# Designing a minibinder for aldose 1-epimerase

The target is aldose 1-epimerase from Actinomycetaceae.

Target sequence: MTTHTLSGTELTLSSGDYTARVVTVGAGLAGLEWRGHRIVLPHGADQVPPAYMGKVLVPWPNRIAGGAYTWQGRRYSVPVNEPDLGTALHGLAAWTDWRVVHADSDSATLGLFIAPTYGYPWPLQAWVTYAVDAARGLSVTVSTKNIGQAAAPYGTGIHPYLTVDERPADSYELTLPASSALTTDASLIPTGRVAVDEAGVDFREPALIGGRSIDHAFTGIEAEGAWSASIVHRGTGIGAVITADTPWVQVYSGEQVSRRGVAIEPMTCPPDAFNSHTDLVALEPGQTHSMTVGIHGFAL

Starting binder: MSRFDLRFNFAFSKIFDRLANEYFDKLENAKSKEEFRRLFEEFAEELEREFSEEAKSEEEKRSAKRAAKPFVKLFAAILND

The predicted pose of the binder on its target:
Amino acid sequence: MTTHTLSGTELTLSSGDYTARVVTVGAGLAGLEWRGHRIVLPHGADQVPPAYMGKVLVPWPNRIAGGAYTWQGRRYSVPVNEPDLGTALHGLAAWTDWRVVHADSDSATLGLFIAPTYGYPWPLQAWVTYAVDAARGLSVTVSTKNIGQAAAPYGTGIHPYLTVDERPADSYELTLPASSALTTDASLIPTGRVAVDEAGVDFREPALIGGRSIDHAFTGIEAEGAWSASIVHRGTGIGAVITADTPWVQVYSGEQVSRRGVAIEPMTCPPDAFNSHTDLVALEPGQTHSMTVGIHGFAL
Amino acid sequence: MSRFDLRFNFAFSKIFDRLANEYFDKLENAKSKEEFRRLFEEFAEELEREFSEEAKSEEEKRSAKRAAKPFVKLFAAILND
């Protein structure tokens, strides 16, 4: 059966108690179930998902102010796709149909050539590997190779919404081992850094999200090497964990998805890193950069 | 099913990037199909070995071995592009 829908081709991966759905548009994670519980907010392959649900963010996560940046003494401009904020959001690959390079019952690799443009004149090859394992759950690896002749500015992230059966995020206890969050201006561009306890977003100990509206880039990770963030719905005892070793993580309370989930987005660099150069990767000719994120379910 | 420290997963990307970059040059300079196959197998064995060094239990070692397989397939995809 040929299935070329609004989100492209859908792949189903399973192992043990896990079932993951992946779509080729944006190499997106379209759902994850553990023991029949939804732990990643799903969308149908016949839909354009709201709010970048599940998308892979290449070659930058979050925003570039004004869609403009300077790299190695030259100024570049990329399309502003958030006109109300005047920003270029979430890279160049979230709405492109990636090709299926390889697929099995429990893993798949999607690939995309990102052609040079006047605003980003470095050719990249990108791959996303999804693997489901009965013991580890889902892993997502974003690998990007600079196939050009000059160093390219680079960062990446992914945009899953953690959920417990699409229950309101207000009822989740969130744990996030971060000590700092960024403050932002009206265009959501960073203006400074604040302690999480001063900003009312301290989740280093489990705390209900409640009615809070959260949309912050967090850092100051209090973990050796890698970190874990989790949600748990105590009424059911079901939860989900996302794990990464990135220095940044965006948390968004999911207003654009009716708070049916919480976006927890590992990011290699913060918002507007193309202008601040904070944690921005200089991807050298021939270099491959890889980021792996894990997602698994648990019960109390 | 026992829980284990899944944080070891993150060493995987760094191990993969280092080994892939090391072996890419060796494979590009292979002088025969036999040498290419040997080097690719050597890459796969080394990747699995280093993934297993992150494991803290026999269950984690088995999981690390399974985790290496998609990365070997990824490297094959990188070599073909």
């Amino acid at each position: 059966m040929t299935t070329h829908t609004l989100s492209g081709t859908e792949l189903t991966l399973s192992s043990g108690d896990y079932t993951a759905r992946v779509v080729t548009v944006g190499a997106g994670l379209a759902g994850l179930e553990w023991r029949g519980h939804r732990i990643v907010l799903p969308h149908g392959a016949d839909q354009v998902p709201p709010a970048y649900m599940g998308k892979v963010l290449v070659p930058w996560p979050n925003r570039i102010a004004g869609g403009a940046y300077t790299w190695q003494g030259r100024r570049y401009s990329v399309p502003v796709n958030e006109p109300d904020l005047g920003t270029a959001l979430h890279g160049l690959a979230a709405w492109t149909d990636w090709r299926v390079v390889h697929a099995d019952s429990d893993s798949a690799t999607l690939g995309l050539f990102i052609a040079p443009t006047y605003g980003y004149p470095w050719p990249l090859q990108a791959w996303v590997t999804y693997a489901v394992d009965a013991a580890r759950g889902l892993s997502v690896t974003v690998s990007t190779k600079n196939i050009g002749q000059a160093a390219a500015p680079y960062g990446t992230g992914i945009h899953p919404y953690l959920t417990v059966d699409e229950r309101p995020a207000d009822s989740y206890e969130l744990t996030l081992p971060a000590s700092s969050a960024l403050t932002t201006d009206a265009s959501l561009i960073p203006t400074g850094r604040v302690a999480v306890d001063e900003a009312g977003v301290d989740f280093r100990e489990p705390a209900l999200i409640g009615g809070r509206s959260i949309d912050h880039a967090f850092t100051g990770i209090e973990a050796e090497g890698a970190w874990s963030a989790s949600i748990v719905h105590r009424g059911t005892g079901i939860g989900a964990v996302i794990t990464a070793d990135t220095p940044w993580v965006q948390v968004y309370s999911g207003e654009q998805v009716s708070r049916r989930g919480v976006a927890i987005e590992p990011m290699t660099c913060p918002p507007d890193a193309f202008n601040s150069h904070t944690d921005l990767v200089a991807l050298e000719p021939g270099q491959t950069h890889s980021m792996t994120v894990g997602i698994h379910g648990f019960a109390l | 099913m026992s829980r284990f420290d899944l944080r070891f997963n993150f060493a995987f990307s760094k191990i993969f990037d280092r080994l892939a970059n090391e072996y890419f040059d060796k494979l590009e300079n292979a002088k025969s199909k036999e040498e290419f196959r040997r080097l690719f197998e050597e890459f796969a064995e080394e990747l699995e070995r280093e993934f297993s060094e992150e494991a803290k239990s026999e269950e984690e070692k088995r999981s690390a071995k399974r985790a290496a397989k998609p990365f070997v397939k990824l490297f094959a995809a990188i070599l073909n592009d």

All structures and outcomes here are computed predictions, and real binding may differ.

## Helix 1 and the surface around target T243

Problem: Binder L6 lies against target R136 and H296, and R7 against A226; F8 and F16 only graze the target. How would L6R/R7K/F8H/F16I shift predicted binding?

Solution: It would probably not shift, so the starting design remains the template, the base for further changes. Positions 6 and 7 let go, while binder M1 and D5 reach target R136, perhaps compensating.

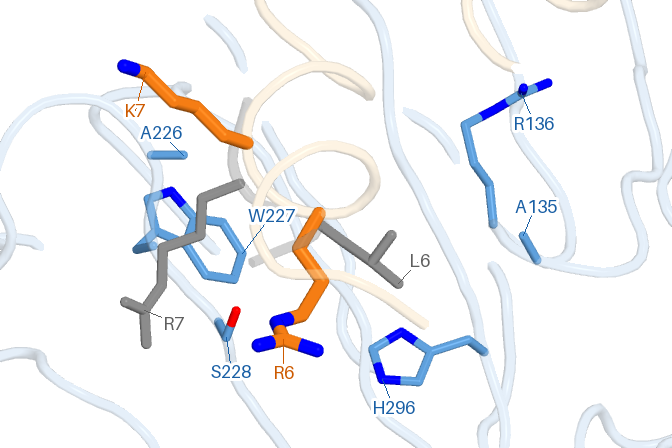
L6R/R7K near target R136, A226 and H296, with old side chains gray, new ones orange and target residues blue. Here and below, any dashes link polar atoms that lie close in one sampled model; some don't hold up in repeat predictions, and the text doesn't count them.

Problem: Binder F10 covers target A226, T243, A244, D245 and T292, while D81 pairs with target R99 and touches W127. Binder F16 and A77 make glancing contact. Categorise F10W/F16Y/A77D/D81E: expected to enhance affinity, reduce it, or neither?

Solution: Strongly affinity-reducing, by prediction. No reliable bound arrangement emerges. Every side chain grows, so crowding is plausible but unproven.

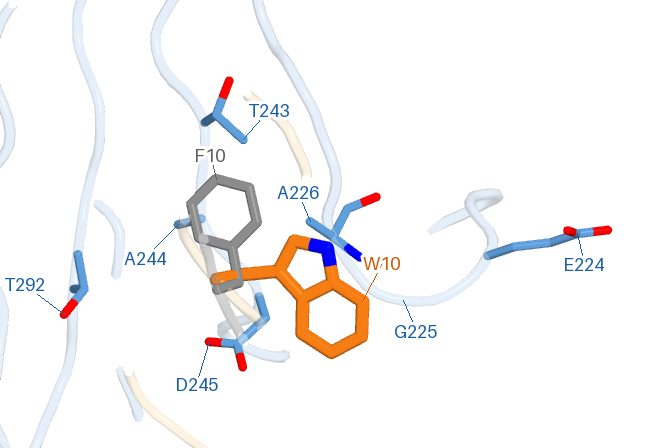
F10W beside target A226, T243, D245 and T292.

Problem: Binder K73 touches target H102 and pairs with D104, E59 is free, and F10 and F16 sit as before. Does F10L/F16E/E59D/K73L gain or lose predicted affinity?

Solution: It loses a great deal. The binder repositions, L10 retains only target A226, and L73 cannot form a salt bridge. Either loss could contribute.

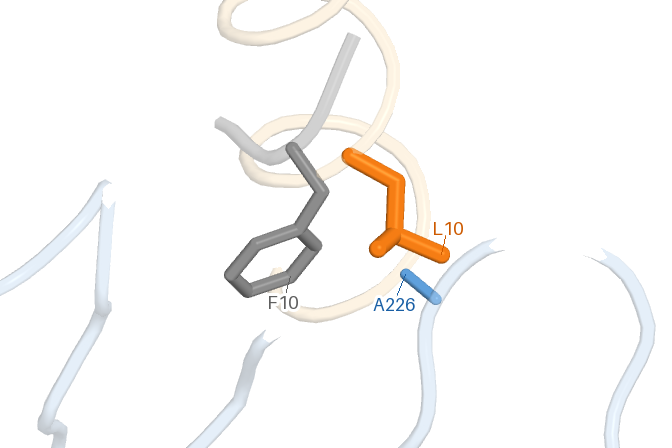
F10L near target A226, with the old binder overlaid on the new pose.

## Helix 3 and target H102 to W127

Problem: Evaluate K73R alone, at the binder lysine that meets target H102 and D104: predicted better binder, worse, or equivalent?

Solution: Equivalent, and the template stays. Arginine preserves the charge and both contacts; its extra hydrogen bond to target S107 brings no evident benefit.

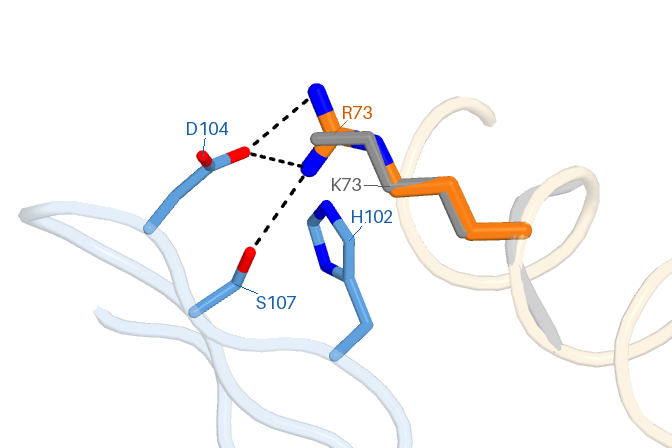
K73R with target H102, D104 and S107.

Problem: Binder I78 rests on target W127. What would I78M do to predicted binding?

Solution: It would probably strengthen, and this variant becomes the template. Methionine keeps target W127 and reaches T288, while binder A77 settles against target V101. The longer, flexible chain seems to fit better, even though binder K14 loses its salt bridge to target D245.

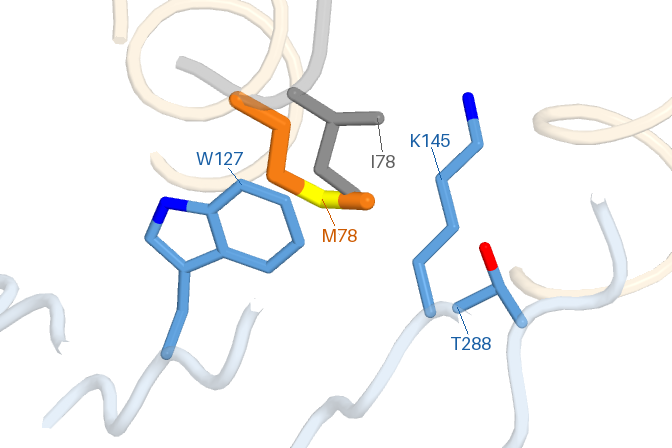
I78M among target W127, K145 and T288.

## The binder's N-terminus and target R136

Problem: Binder L6 now touches target T243, S63 hydrogen-bonds to target R136, and R3 and E28 have no lasting partners. Is R3L/L6S/E28K/S63F expected to be affinity-enhancing, reducing or neutral?

Solution: Affinity-enhancing, by prediction, and all four changes carry forward. Binder F63 lies against target D133 and R136, while S6 merely brushes A226. The phenyl ring may suit arginine's flat face, though its contribution is not isolated.

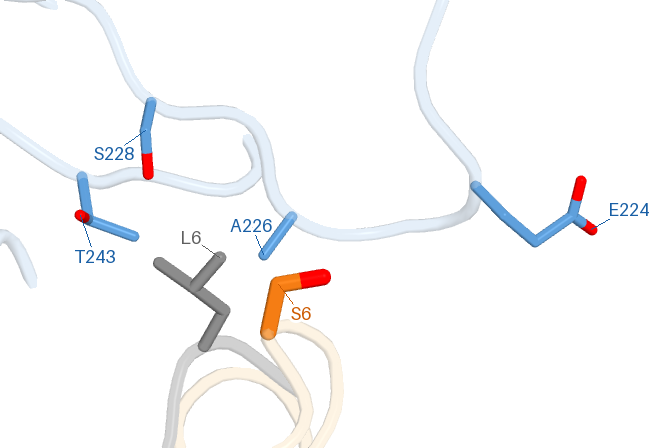
L6S near target A226, S228 and T243.

Problem: Binder S2, at the start of helix 1, makes no persistent contact. Does S2P gain or lose predicted affinity?

Solution: It loses heavily. Proline also makes no contact, yet the binder moves, losing links from F10 to target D245 and from N21 to target T288. Local contacts do not explain this; proline's rigid backbone may disturb the helix start.

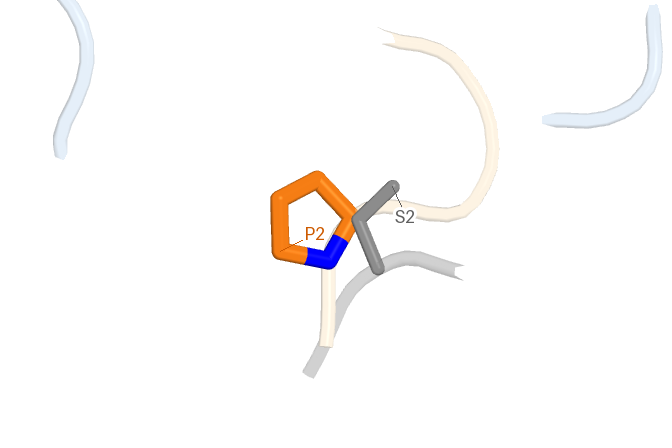
S2P, with the old binder overlaid on the new pose and no target residue close enough to draw.

## The strands around target T129 and K145

Problem: Binder L74 touches target W127, P70 touches A131, N9 skims R136, and E22 is free. Is N9L/E22K/P70V/L74H predicted to bind better, worse or equally?

Solution: Better, giving a new template. H74 hydrogen-bonds to target T129 and S143 while touching W127 and T141, and binder D25 pairs with target K145. Histidine plausibly suits these hydroxyl-rich strands, though removing a helical proline could also help.

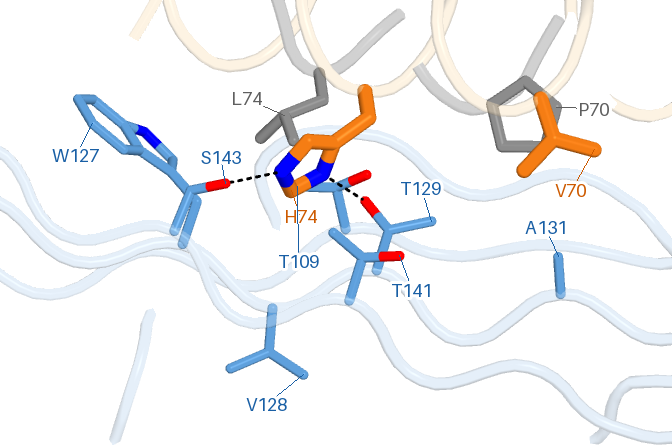
L74H/P70V beside target W127, T129, A131, T141 and S143.

Problem: Binder N21 hydrogen-bonds to the target's T288 backbone, F24 leans on K145, F71 meets T292, and K14 is unengaged. How would predicted binding respond to K14L/N21K/F24G/F71W?

Solution: It would likely weaken sharply. W71 adds target T141 and S290, but positions 21 and 24 disengage and the salt bridge to target K145 disappears. Those losses, and glycine's poor helix propensity, may outweigh the gain.

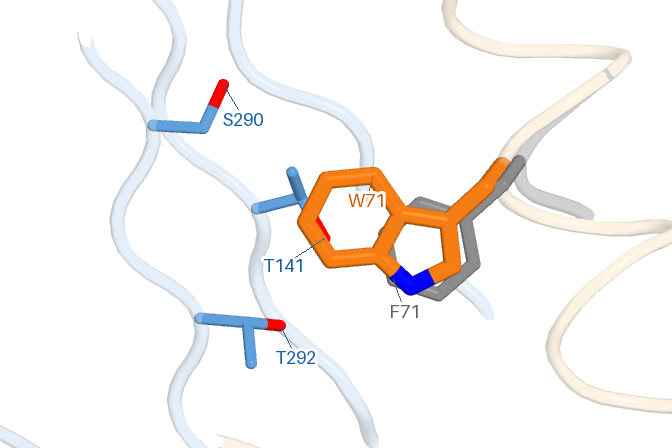
F71W beside target T141, S290 and T292.

Problem: Binder F10 touches target A226 and D245, F24 touches K145, and A77 touches T109. Binder D81 bonds with target R99, Q125 and W127. Categorise the expected effect of F10Y/F24L/A77S/D81P on affinity.

Solution: Strongly affinity-reducing, with no dependable complex predicted. Proline cannot replace aspartate's charge and tyrosine may crowd position 10, but neither can be singled out.

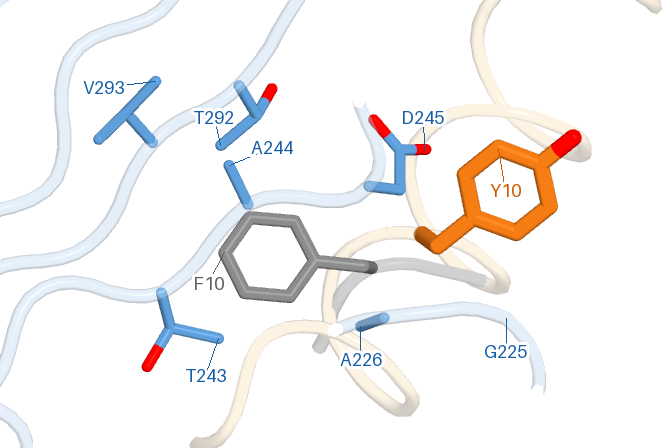
F10Y near target A226, T243 and D245, with the variant overlaid on the earlier pose.

Problem: Binder H74 bridges target T129 and S143, A77 sits on T109, and F4 and, faintly, D5 meet R136. Does F4W/D5P/H74D/A77Y gain or lose predicted affinity?

Solution: It loses substantially. D74 touches only target T129, without hydrogen bonds, and positions 4 and 5 detach. Y77 bonds to target H102, apparently too little compensation.

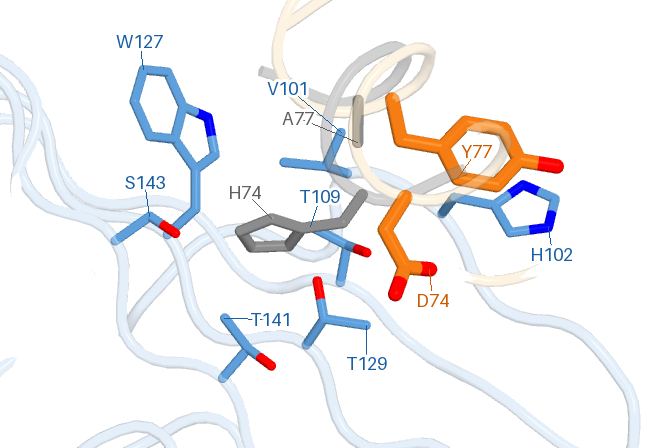
H74D/A77Y among target H102, T109, W127, T129 and S143.

## Helix 1 along target R136 and T288 to H296

Problem: Binder F4, F16 and F24 contact target R136, S290 and K145 respectively; L9 is free. Evaluate F4Y/L9D/F16N/F24E: better, worse or equivalent in predicted binding?

Solution: Much worse, despite new salt bridges from D9 to target R136 and E24 to target K145. N16 loses contact, and binder N21 and D25 lose their bonds. Removing so much hydrophobic surface may also loosen the binder's fold.

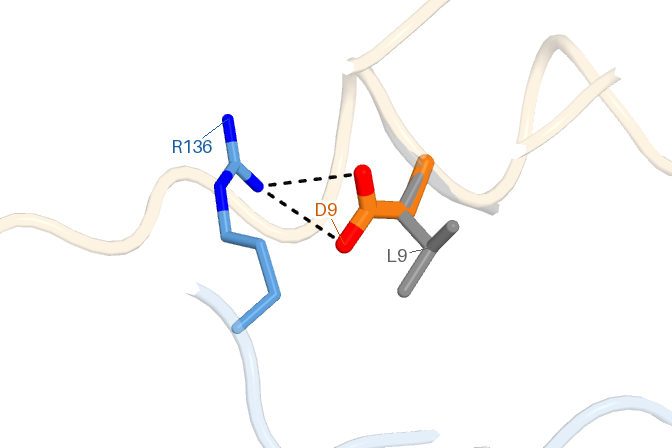
L9D beside target R136.

Problem: Binder F10 touches target A226 and D245, S13 hydrogen-bonds to T292, and F12 and K26 are unengaged. How would F10I/F12H/S13T/K26G shift predicted binding?

Solution: It would probably strengthen, and this becomes the template. I10 also reaches target T243, A244, T292 and V293. T13 keeps the hydrogen bond and adds target S290 and M291, while binder S2 engages target A135, R136 and H296. Compact, beta-branched side chains may nest well here, though the changes share the credit.

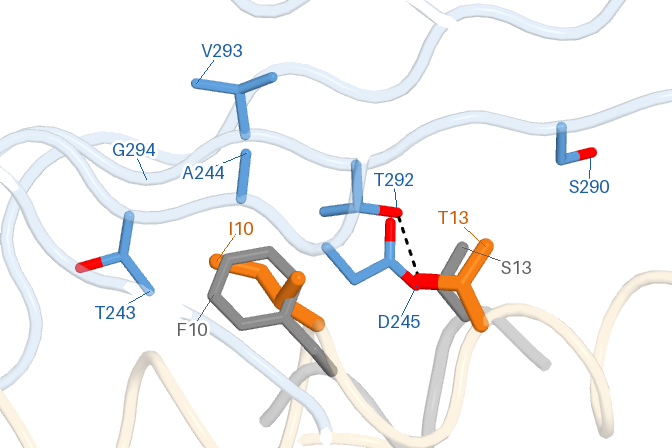
F10I/S13T against target T243, D245, S290, T292 and V293.

## Contacts across both helices

Problem: Binder R66 pairs with target D133 and D81 with R99; H74 bonds to target T129 and S143, and M78 touches W127 and S143. Is R66A/H74S/M78F/D81M expected to enhance affinity, reduce it, or neither?

Solution: Strongly affinity-reducing, by prediction. The binder moves and both salt bridges vanish. S74 bonds to target W127 and T129 but misses S143. New contacts from F78 and M81, both reaching target Q125, apparently cannot replace the lost polar pairings.

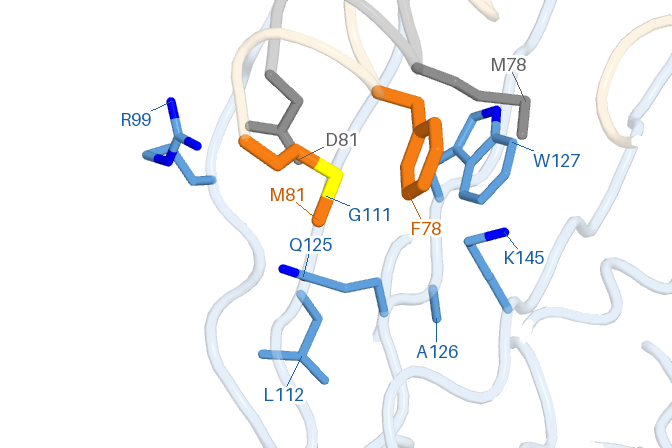
D81M/M78F near target R99, G111, Q125, W127 and K145.

Problem: Binder R7 bonds to target S228 and N21 to T288, I10 fills the patch around T243, and M78 spans W127 and S143. Does R7F/I10F/N21D/M78I gain or lose predicted affinity?

Solution: It loses affinity as the binder changes position. F7 disengages, F10 touches only target G225 and D245, and I78 only W127. D21 adds a hydrogen bond to target T288, but the thinner packing probably matters more.

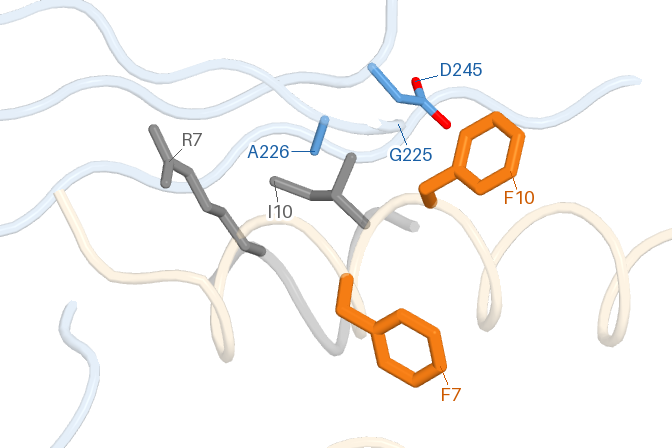
I10F/R7F near target G225, A226 and D245, with the old binder overlaid on the new pose.

Problem: Binder D5 pairs with target R136, S6 grazes R136 and H296, F16 touches S290, and A77 touches T109. Is D5E/S6E/F16N/A77G predicted to be better, worse or equivalent?

Solution: Far worse. E6 bonds to target S228, but E5 drops the salt bridge, binder S2 lets go, and N16 and G77 make only faint contact. Lost packing and a less stable helix may both contribute.

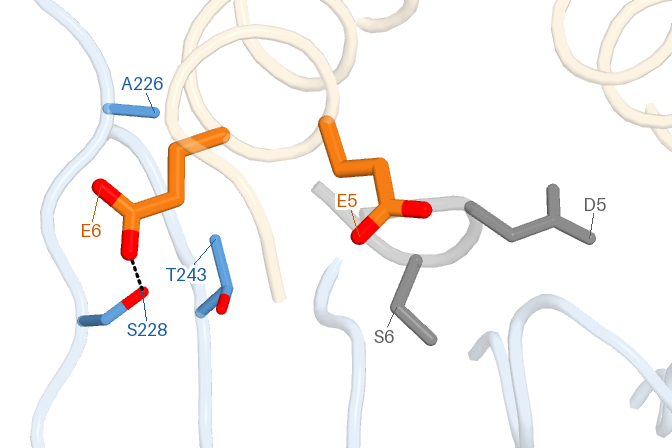
S6E/D5E near target A226, S228 and T243, with the old binder overlaid on the new pose.

## What this target wants

The best design combines I78M, R3L/L6S/E28K/S63F, N9L/E22K/P70V/L74H and F10I/F12H/S13T/K26G. Its interface is confidently modelled, and its predicted binding is far better than the start's.

Final binder: MSLFDSRFLIAHTKIFDRLANKYFDGLKNAKSKEEFRRLFEEFAEELEREFSEEAKSEEEKRFAKRAAKVFVKHFAAMLND

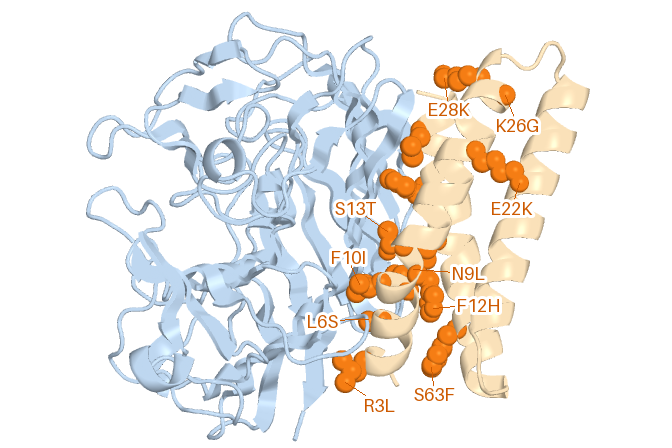
The final complex, target pale blue and binder pale orange, with side chains that differ from the start as orange spheres.

On binder helix 1, the predictions favor isoleucine at 10 against the target's T243 patch, threonine at 13 beside T292, and hydrophobic residues at 16 and 24. Binder D17 and N21 supply hydrogen bonds to target S290 and T288, while D5 and D25 pair with target R136 and K145.

On helix 3 and its tail, they favor histidine at 74 between target T129 and S143, alanine at 77, and methionine at 78 against target W127. Charges should complement the target: binder R66 opposite D133, lysine or arginine at 73 opposite D104, and D81 opposite R99.

They disfavor proline at 2 and, less certainly because those changes came in groups, larger rings or leucine at 10, polar residues at 16, and replacing F24, H74, A77 or D81. Extra salt bridges or hydrogen bonds are not enough to improve predicted binding when established contacts are lost.